# Shaping a nanobody to a bacterial antitoxin

The site on this bacterial antitoxin poses a mixed chemical problem. Its helices and a short loop set leucine, isoleucine, proline and tyrosine beside charged lysines and glutamates. A binder must cover the nonpolar surface while leaving polar groups either a partner or access to water.

Target sequence: MTLDKYEEELLQSVENDEWKSKNNREKRLKELQSYIKNQKKKAISIRVNENDIYELKKKALENSIPYQTIIQILIHQFASNKIKLDV

Starting nanobody: EVQLVESGGGLVQPGRSLTLSCAASGFLSDYEIYGWYRQAPGKQRELVAAILDRTTNYADSVKGRFTISRDNAKNSIYLQMNSLRPEDTALYYCARIPDLGDDLKGLVWGQGTQVTVSS

Predicted complex (target, then binder):
Amino acid sequence: MTLDKYEEELLQSVENDEWKSKNNREKRLKELQSYIKNQKKKAISIRVNENDIYELKKKALENSIPYQTIIQILIHQFASNKIKLDV
Amino acid sequence: EVQLVESGGGLVQPGRSLTLSCAASGFLSDYEIYGWYRQAPGKQRELVAAILDRTTNYADSVKGRFTISRDNAKNSIYLQMNSLRPEDTALYYCARIPDLGDDLKGLVWGQGTQVTVSS
Repeated sequence: MTLDKYEEELLQSVENDEWKSKNNREKRLKELQSYIKNQKKKAISIRVNENDIYELKKKALENSIPYQTIIQILIHQFASNKIKLDV
Repeated sequence: EVQLVESGGGLVQPGRSLTLSCAASGFLSDYEIYGWYRQAPGKQRELVAAILDRTTNYADSVKGRFTISRDNAKNSIYLQMNSLRPEDTALYYCARIPDLGDDLKGLVWGQGTQVTVSS
């Protein structure tokens, strides 16, 4: 069963109780990774700020997840209206 | 393109320490992930440790015993292996890692250095 609360905490990055449930966050990340891996995919080519890629790689290493998977999760969550642009 | 050469492997007794070195042919990038993989006989290569700038990650089996580091002045990456166990016996590879993951495509590898932990 999916825990929507943990999804929200993952999307908010580091601001909320990072210690709250590290094991559950790691478990949820792996579940999202597996879900994304099993979807049909289409390649795109974009140019991204180098520092943004660096920061994504850093977060990926900290969480033991490929940084391109993080990109796919973020795209999915935005496309699914789970996150919004805060302008 | 960077070329990577491993050294420092050898035969050691359980409980001892060993430091592996990885010399790069050019400057190490602060924006690339470097790390160590190992492959025991009959097993698949597995990630042991990785580093991006100052951020590190370790396999659960080596946490607290192994330390990855880099020295940009020497264009080198190191793996300090403490409290070695027989199950650490493997061929150790230094790599530039384009992205973490289960596939090993796009990695730049060295030829490996053998570590054997035996009584």

All structures and binding outcomes here are computed, not measured. Numbering is sequential along each chain, without an antibody scheme.

The starting nanobody is the first working design. Its CDR1 and CDR2 loops meet the target from Tyr54 to Ser64, while CDR3 reaches target Lys37, Leu61 and Ile65 through Gln68.

## Trial 1: methionine in place of Leu52, phenylalanine in place of Pro98

With Met52 and Phe98, predicted affinity worsens. Binder Leu52 rests against target Tyr54, Lys57 and Lys58, while Pro98 only grazes target Lys57 and Tyr67. The variant cannot be placed reliably, so contacts cannot explain the loss.

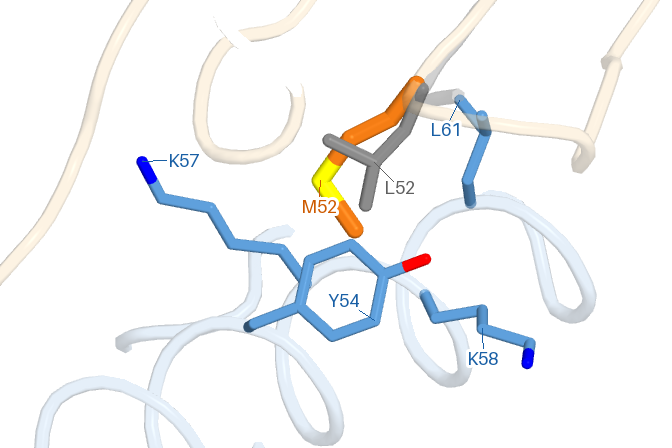
Methionine (orange) in place of Leu52 (gray), overlaid on the earlier pose beside target Tyr54, Lys57, Lys58 and Leu61 (blue). These views use one predicted model apiece and draw its polar contacts as dashes; the text counts only contacts that most of the models share.

## Trial 2: arginine in place of Asn57

The model says arginine here weakens the interface. Binder Asn57 hydrogen-bonds to target Ser64 and the backbone of target Leu61. The variant's pose is uncertain, but arginine is plausibly too long to reproduce those bonds.

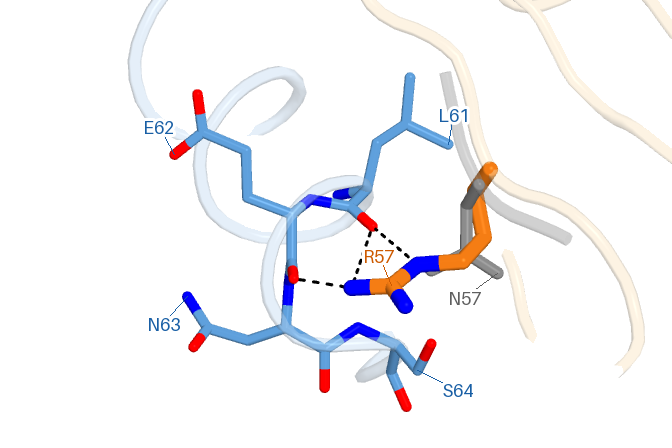
Arginine in place of Asn57, beside target Leu61 through Ser64.

## Trial 3: phenylalanine in place of Leu52, aspartate in place of Pro98

Together, Phe52 and Asp98 have a favorable predicted effect on binding. The ring keeps leucine's partners and adds target Leu61. Asp98 forms a salt bridge with target Lys57 and hydrogen-bonds to target Tyr67, while binder Glu32 loses its own bridge to that lysine. Broader packing or the new charge pairing could be responsible; both changes enter the working design.

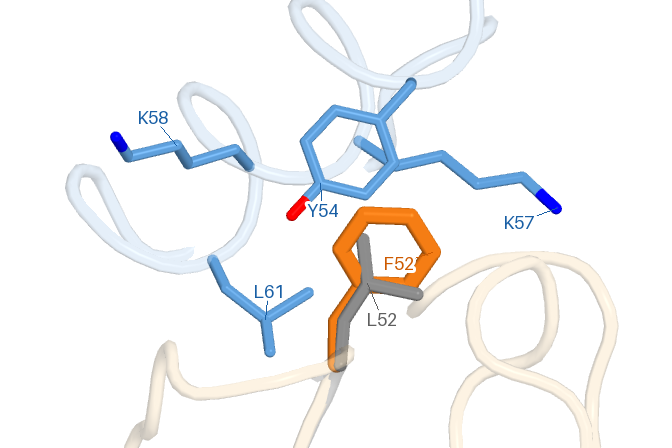
Phenylalanine in place of Leu52, with the old binder overlaid on the new pose, beside target Tyr54, Lys57, Lys58 and Leu61.

## Trial 4: valine in place of Leu100

Introducing Val100 decreases predicted affinity. Binder Leu100 lies against target Leu61, Ser64 and Pro66. The shorter valine may not span this patch, though no dependable pose confirms that.

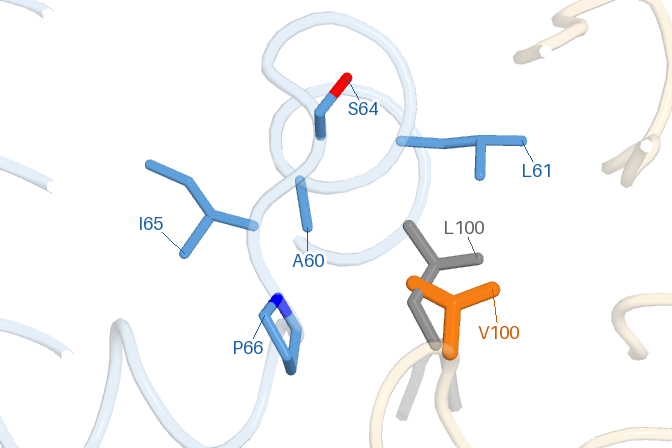
Valine in place of Leu100, beside target Leu61, Ser64, Ile65 and Pro66.

## Trial 5: histidine in place of Phe52, isoleucine in place of Leu100

The variant with His52 and Ile100 shows a large loss in computed affinity. Its pose is unresolved. Histidine is more polar than phenylalanine, and isoleucine branches closer to the backbone than leucine, so either could disturb packing around target Leu61.

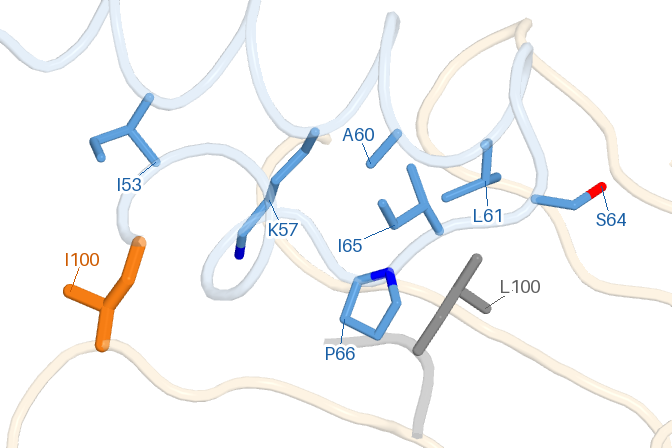
Isoleucine in place of Leu100, overlaid on the earlier pose beside target Leu61, Ser64, Ile65 and Pro66.

## Trial 6: leucine in place of Tyr31

With Leu31, predicted affinity is roughly maintained. Leucine keeps the contact with target Tyr54 and the backbone hydrogen bond to target Lys57, suggesting the ring is dispensable. It also reaches target Glu50, while binder Asp98 loses its bond to target Tyr67. The working design keeps Tyr31.

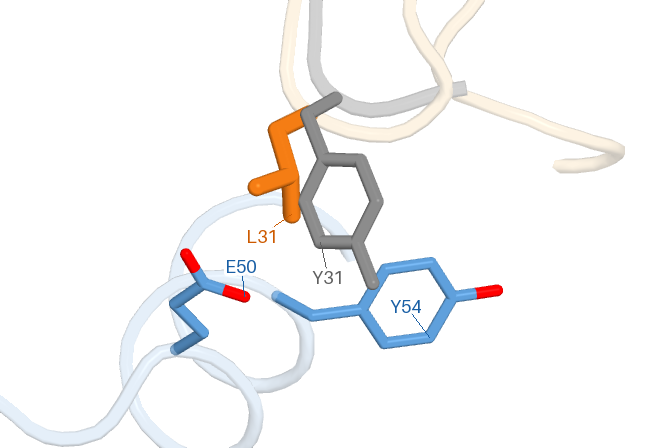
Leucine in place of Tyr31, beside target Glu50 and Tyr54.

## Trial 7: tyrosine in place of Ile33

The model says Tyr33 strengthens the interface. Isoleucine touches target Leu61; tyrosine instead lies against target Lys57 and Tyr67 and hydrogen-bonds to that lysine's backbone. Binder Thr55 regains contact with target Leu61 and Glu62. These gains apparently outweigh binder Phe52 leaving target Leu61 and binder Asp98 losing its salt bridge and its bond to target Tyr67. Tyr33 is carried forward.

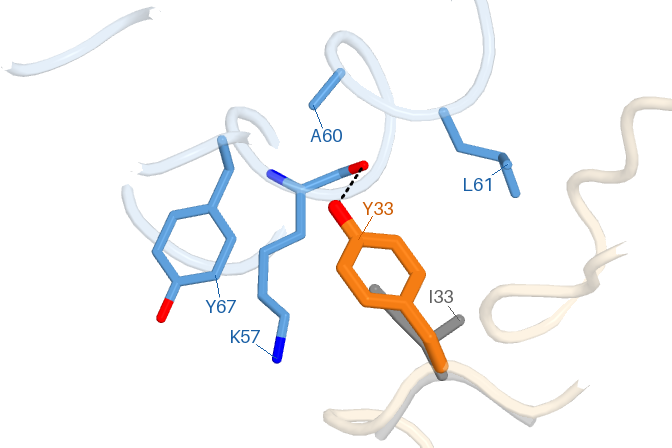
Tyrosine in place of Ile33, beside target Lys57, Ala60, Leu61 and Tyr67.

## Trial 8: leucine in place of Tyr31, asparagine in place of Leu107

Leu31 and Asn107 together have a favorable computed effect on binding. Position 31 meets target Glu50, Tyr54 and Lys57 both before and after, and neither residue at 107 holds a lasting target contact. The contacts therefore leave the gain unexplained. Leu31 alone is neutral in an earlier background, which does not settle the credit here. Both changes are kept.

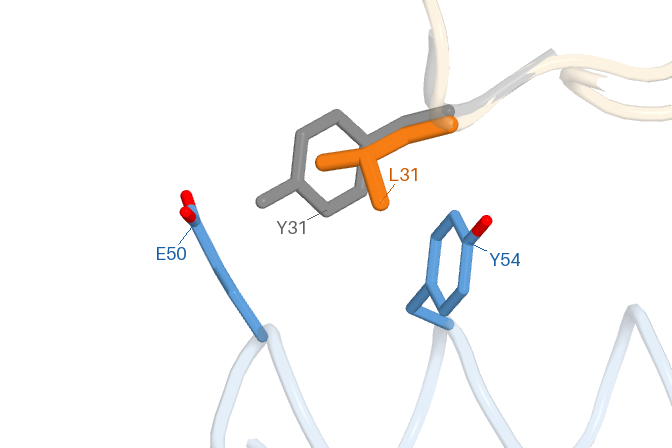
Leucine in place of Tyr31, beside target Glu50 and Tyr54.

## Trial 9: isoleucine in place of Phe52, threonine in place of Asp99

Introducing Ile52 and Thr99 sharply decreases predicted affinity. Isoleucine retains phenylalanine's partners. Binder Asp99 touches target Pro66 and Tyr67 and hydrogen-bonds to the backbone of target Tyr67 and Gln68, whereas threonine merely touches Tyr67. Those lost bonds are a plausible cause, although the pairing prevents firm blame.

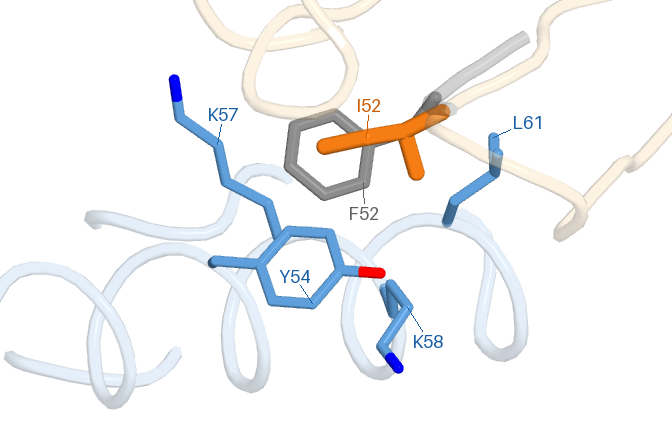
Isoleucine in place of Phe52, beside target Tyr54, Lys57, Lys58 and Leu61.

## Trial 10: glycine in place of Tyr33

The Gly33 variant shows a large loss in predicted affinity. No trustworthy pose emerges. Glycine removes the side chain that engages target Lys57 and Tyr67, and may also loosen the binder's backbone.

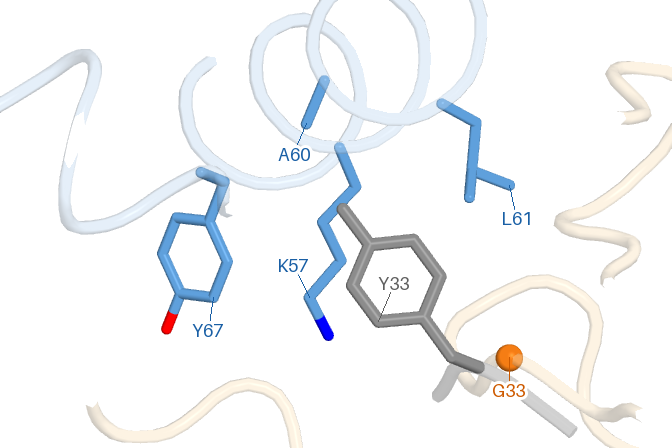
Glycine in place of Tyr33, beside target Lys57, Ala60, Leu61 and Tyr67.

## Trial 11: proline in place of Gly101

With Pro101, computed affinity worsens. Proline presses against target Pro66, which glycine only brushes, but binder Leu100 loses contact with target Ile65. The rigid ring may gain its contact by pulling its neighbor out of position.

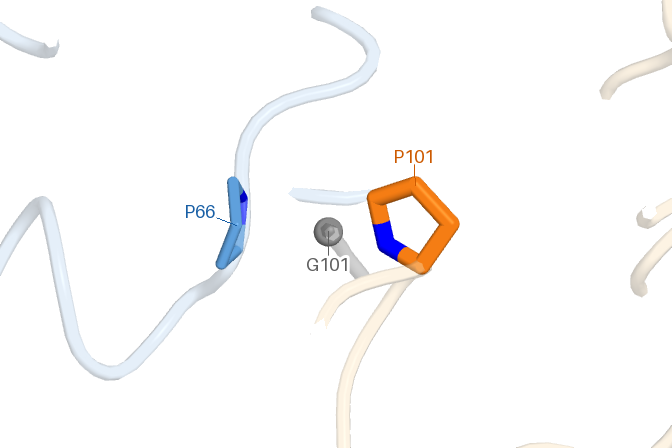
Proline in place of Gly101, beside target Pro66.

## Trial 12: tryptophan in place of Ala50, leucine in place of Asp99

The model says Trp50 with Leu99 greatly weakens the interface. Without a reliable pose, two explanations remain open. Tryptophan may crowd target Leu61, which alanine just reaches, and leucine's side chain cannot replace aspartate's hydrogen bonds to the target backbone.

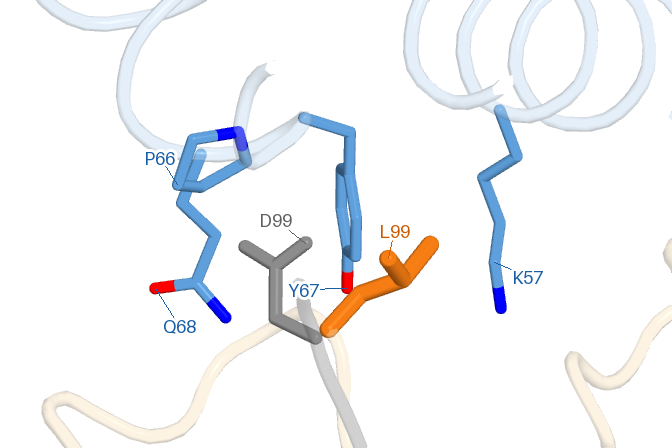
Leucine in place of Asp99, overlaid on the earlier pose beside target Lys57, Pro66, Tyr67 and Gln68.

## Trial 13: tryptophan in place of Tyr33, methionine in place of Phe52

Trp33 and Met52 have a strongly unfavorable predicted effect on binding. Both outgoing rings rest on target Lys57, and the new arrangement is uncertain. Tryptophan may be too bulky, while flexible methionine lacks a flat packing face.

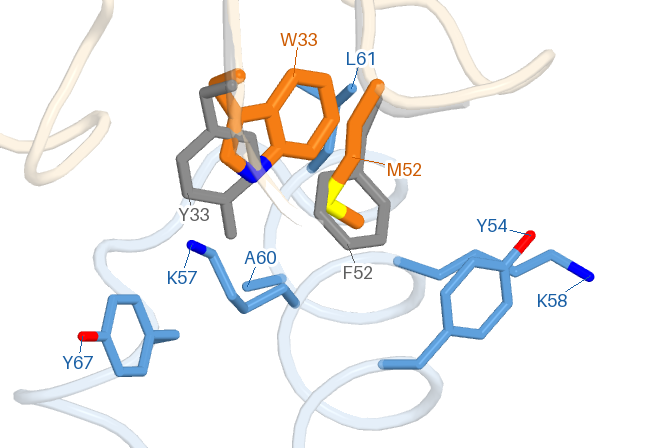
Tryptophan in place of Tyr33 and methionine in place of Phe52, overlaid on the earlier pose beside target Tyr54, Lys57, Leu61 and Tyr67.

## Trial 14: arginine in place of Asp99

Introducing Arg99 greatly decreases modelled affinity. Arginine touches and hydrogen-bonds to target Gln68 but gives up aspartate's hold on target Pro66 and Tyr67, and binder Leu100 leaves target Ile65. This isolated change suggests that the site suits a short carboxylate, able to accept hydrogen bonds from backbone NH groups.

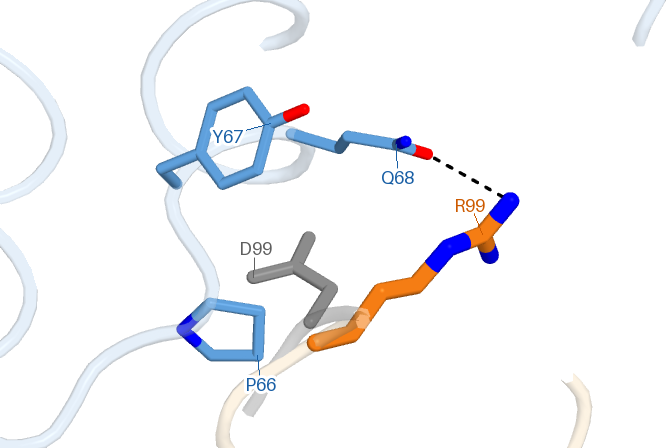
Arginine in place of Asp99, beside target Pro66, Tyr67 and Gln68.

## Trial 15: isoleucine in place of Tyr33

The variant restoring Ile33 shows a loss in predicted affinity. Isoleucine touches target Lys57 and Leu61 but lacks tyrosine's hydrogen bond and its contact with target Tyr67. Binder Phe52 and Leu100 gain packing while Thr55 loses some, a rearrangement that apparently fails to compensate.

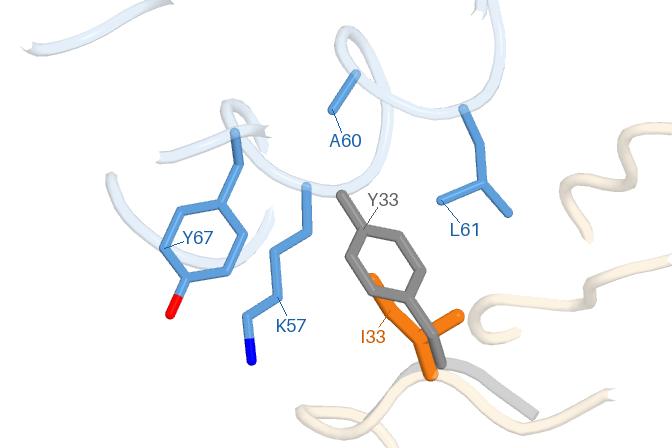
Isoleucine in place of Tyr33, beside target Lys57, Ala60, Leu61 and Tyr67.

## Trial 16: glutamate in place of Tyr33, asparagine in place of Thr55

With Glu33 and Asn55, predicted affinity worsens greatly. No convincing pose is found. Glutamate might seem a natural partner for target Lys57, but it sacrifices the ring, and asparagine may disturb threonine's fit against target Lys58, Leu61 and Glu62.

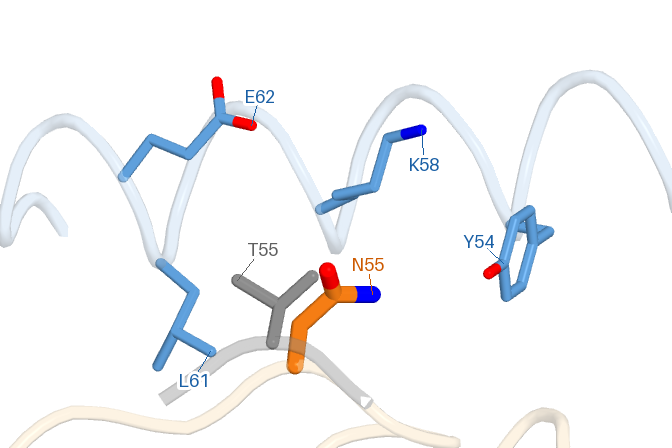
Asparagine in place of Thr55, beside target Tyr54, Lys58, Leu61 and Glu62.

## Trial 17: tyrosine in place of Phe52, threonine in place of Leu100

The model says Tyr52 with Thr100 severely weakens the interface. Tyrosine keeps phenylalanine's partners, but threonine trades target Leu61 and Ile65 for Gln68. Binder Leu31 also loses its packing, while Asp99 gains a salt bridge to target Lys57. Lost nonpolar contact may dominate, though neither change is tested alone.

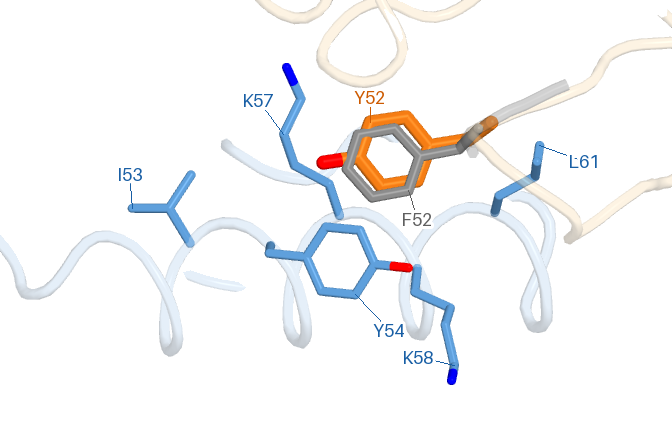
Tyrosine in place of Phe52, beside target Tyr54, Lys57, Lys58 and Leu61.

## What this target wants from a binder

The best design comes from trial 8 and carries Leu31, Tyr33, Phe52, Asp98 and Asn107. It is predicted to bind far better than the start, with moderate confidence in its modelled interface.

Final sequence: EVQLVESGGGLVQPGRSLTLSCAASGFLSDLEYYGWYRQAPGKQRELVAAIFDRTTNYADSVKGRFTISRDNAKNSIYLQMNSLRPEDTALYYCARIDDLGDDLKGNVWGQGTQVTVSS

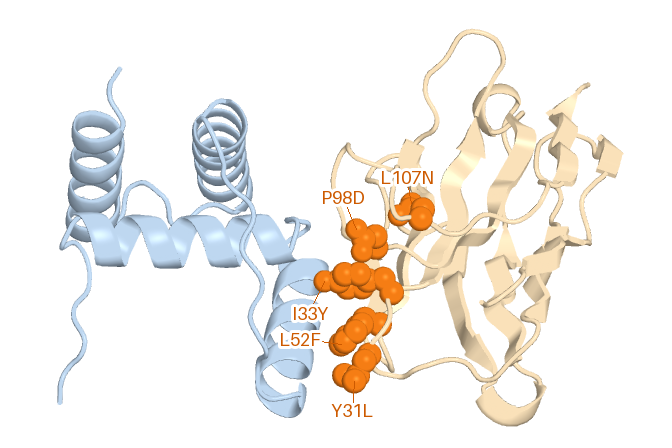
The final complex, with the target pale blue, the binder pale orange and side chains that differ from the start as orange spheres.

Around target Tyr54, Lys57 and Lys58, the predictions favor binder Tyr33 and Phe52, whose rings can lie against the nonpolar stems of lysines, with tyrosine adding a hydrogen bond. Toward the target's loop, they favor short hydrogen-bonding side chains at binder Asn57 and Asp99, and the hydrophobic reach of Leu100. Binder position 31 accepts leucine or tyrosine. Binder Asp53, Thr55 and Asp102 also make contacts, but their individual worth is untested.

The predictions disfavor arginine at binder position 57 or 99, removing the ring at 33, shortening Leu100 and putting proline at 101. They give most reason to avoid changes that sacrifice hydrogen bonds to the target's backbone.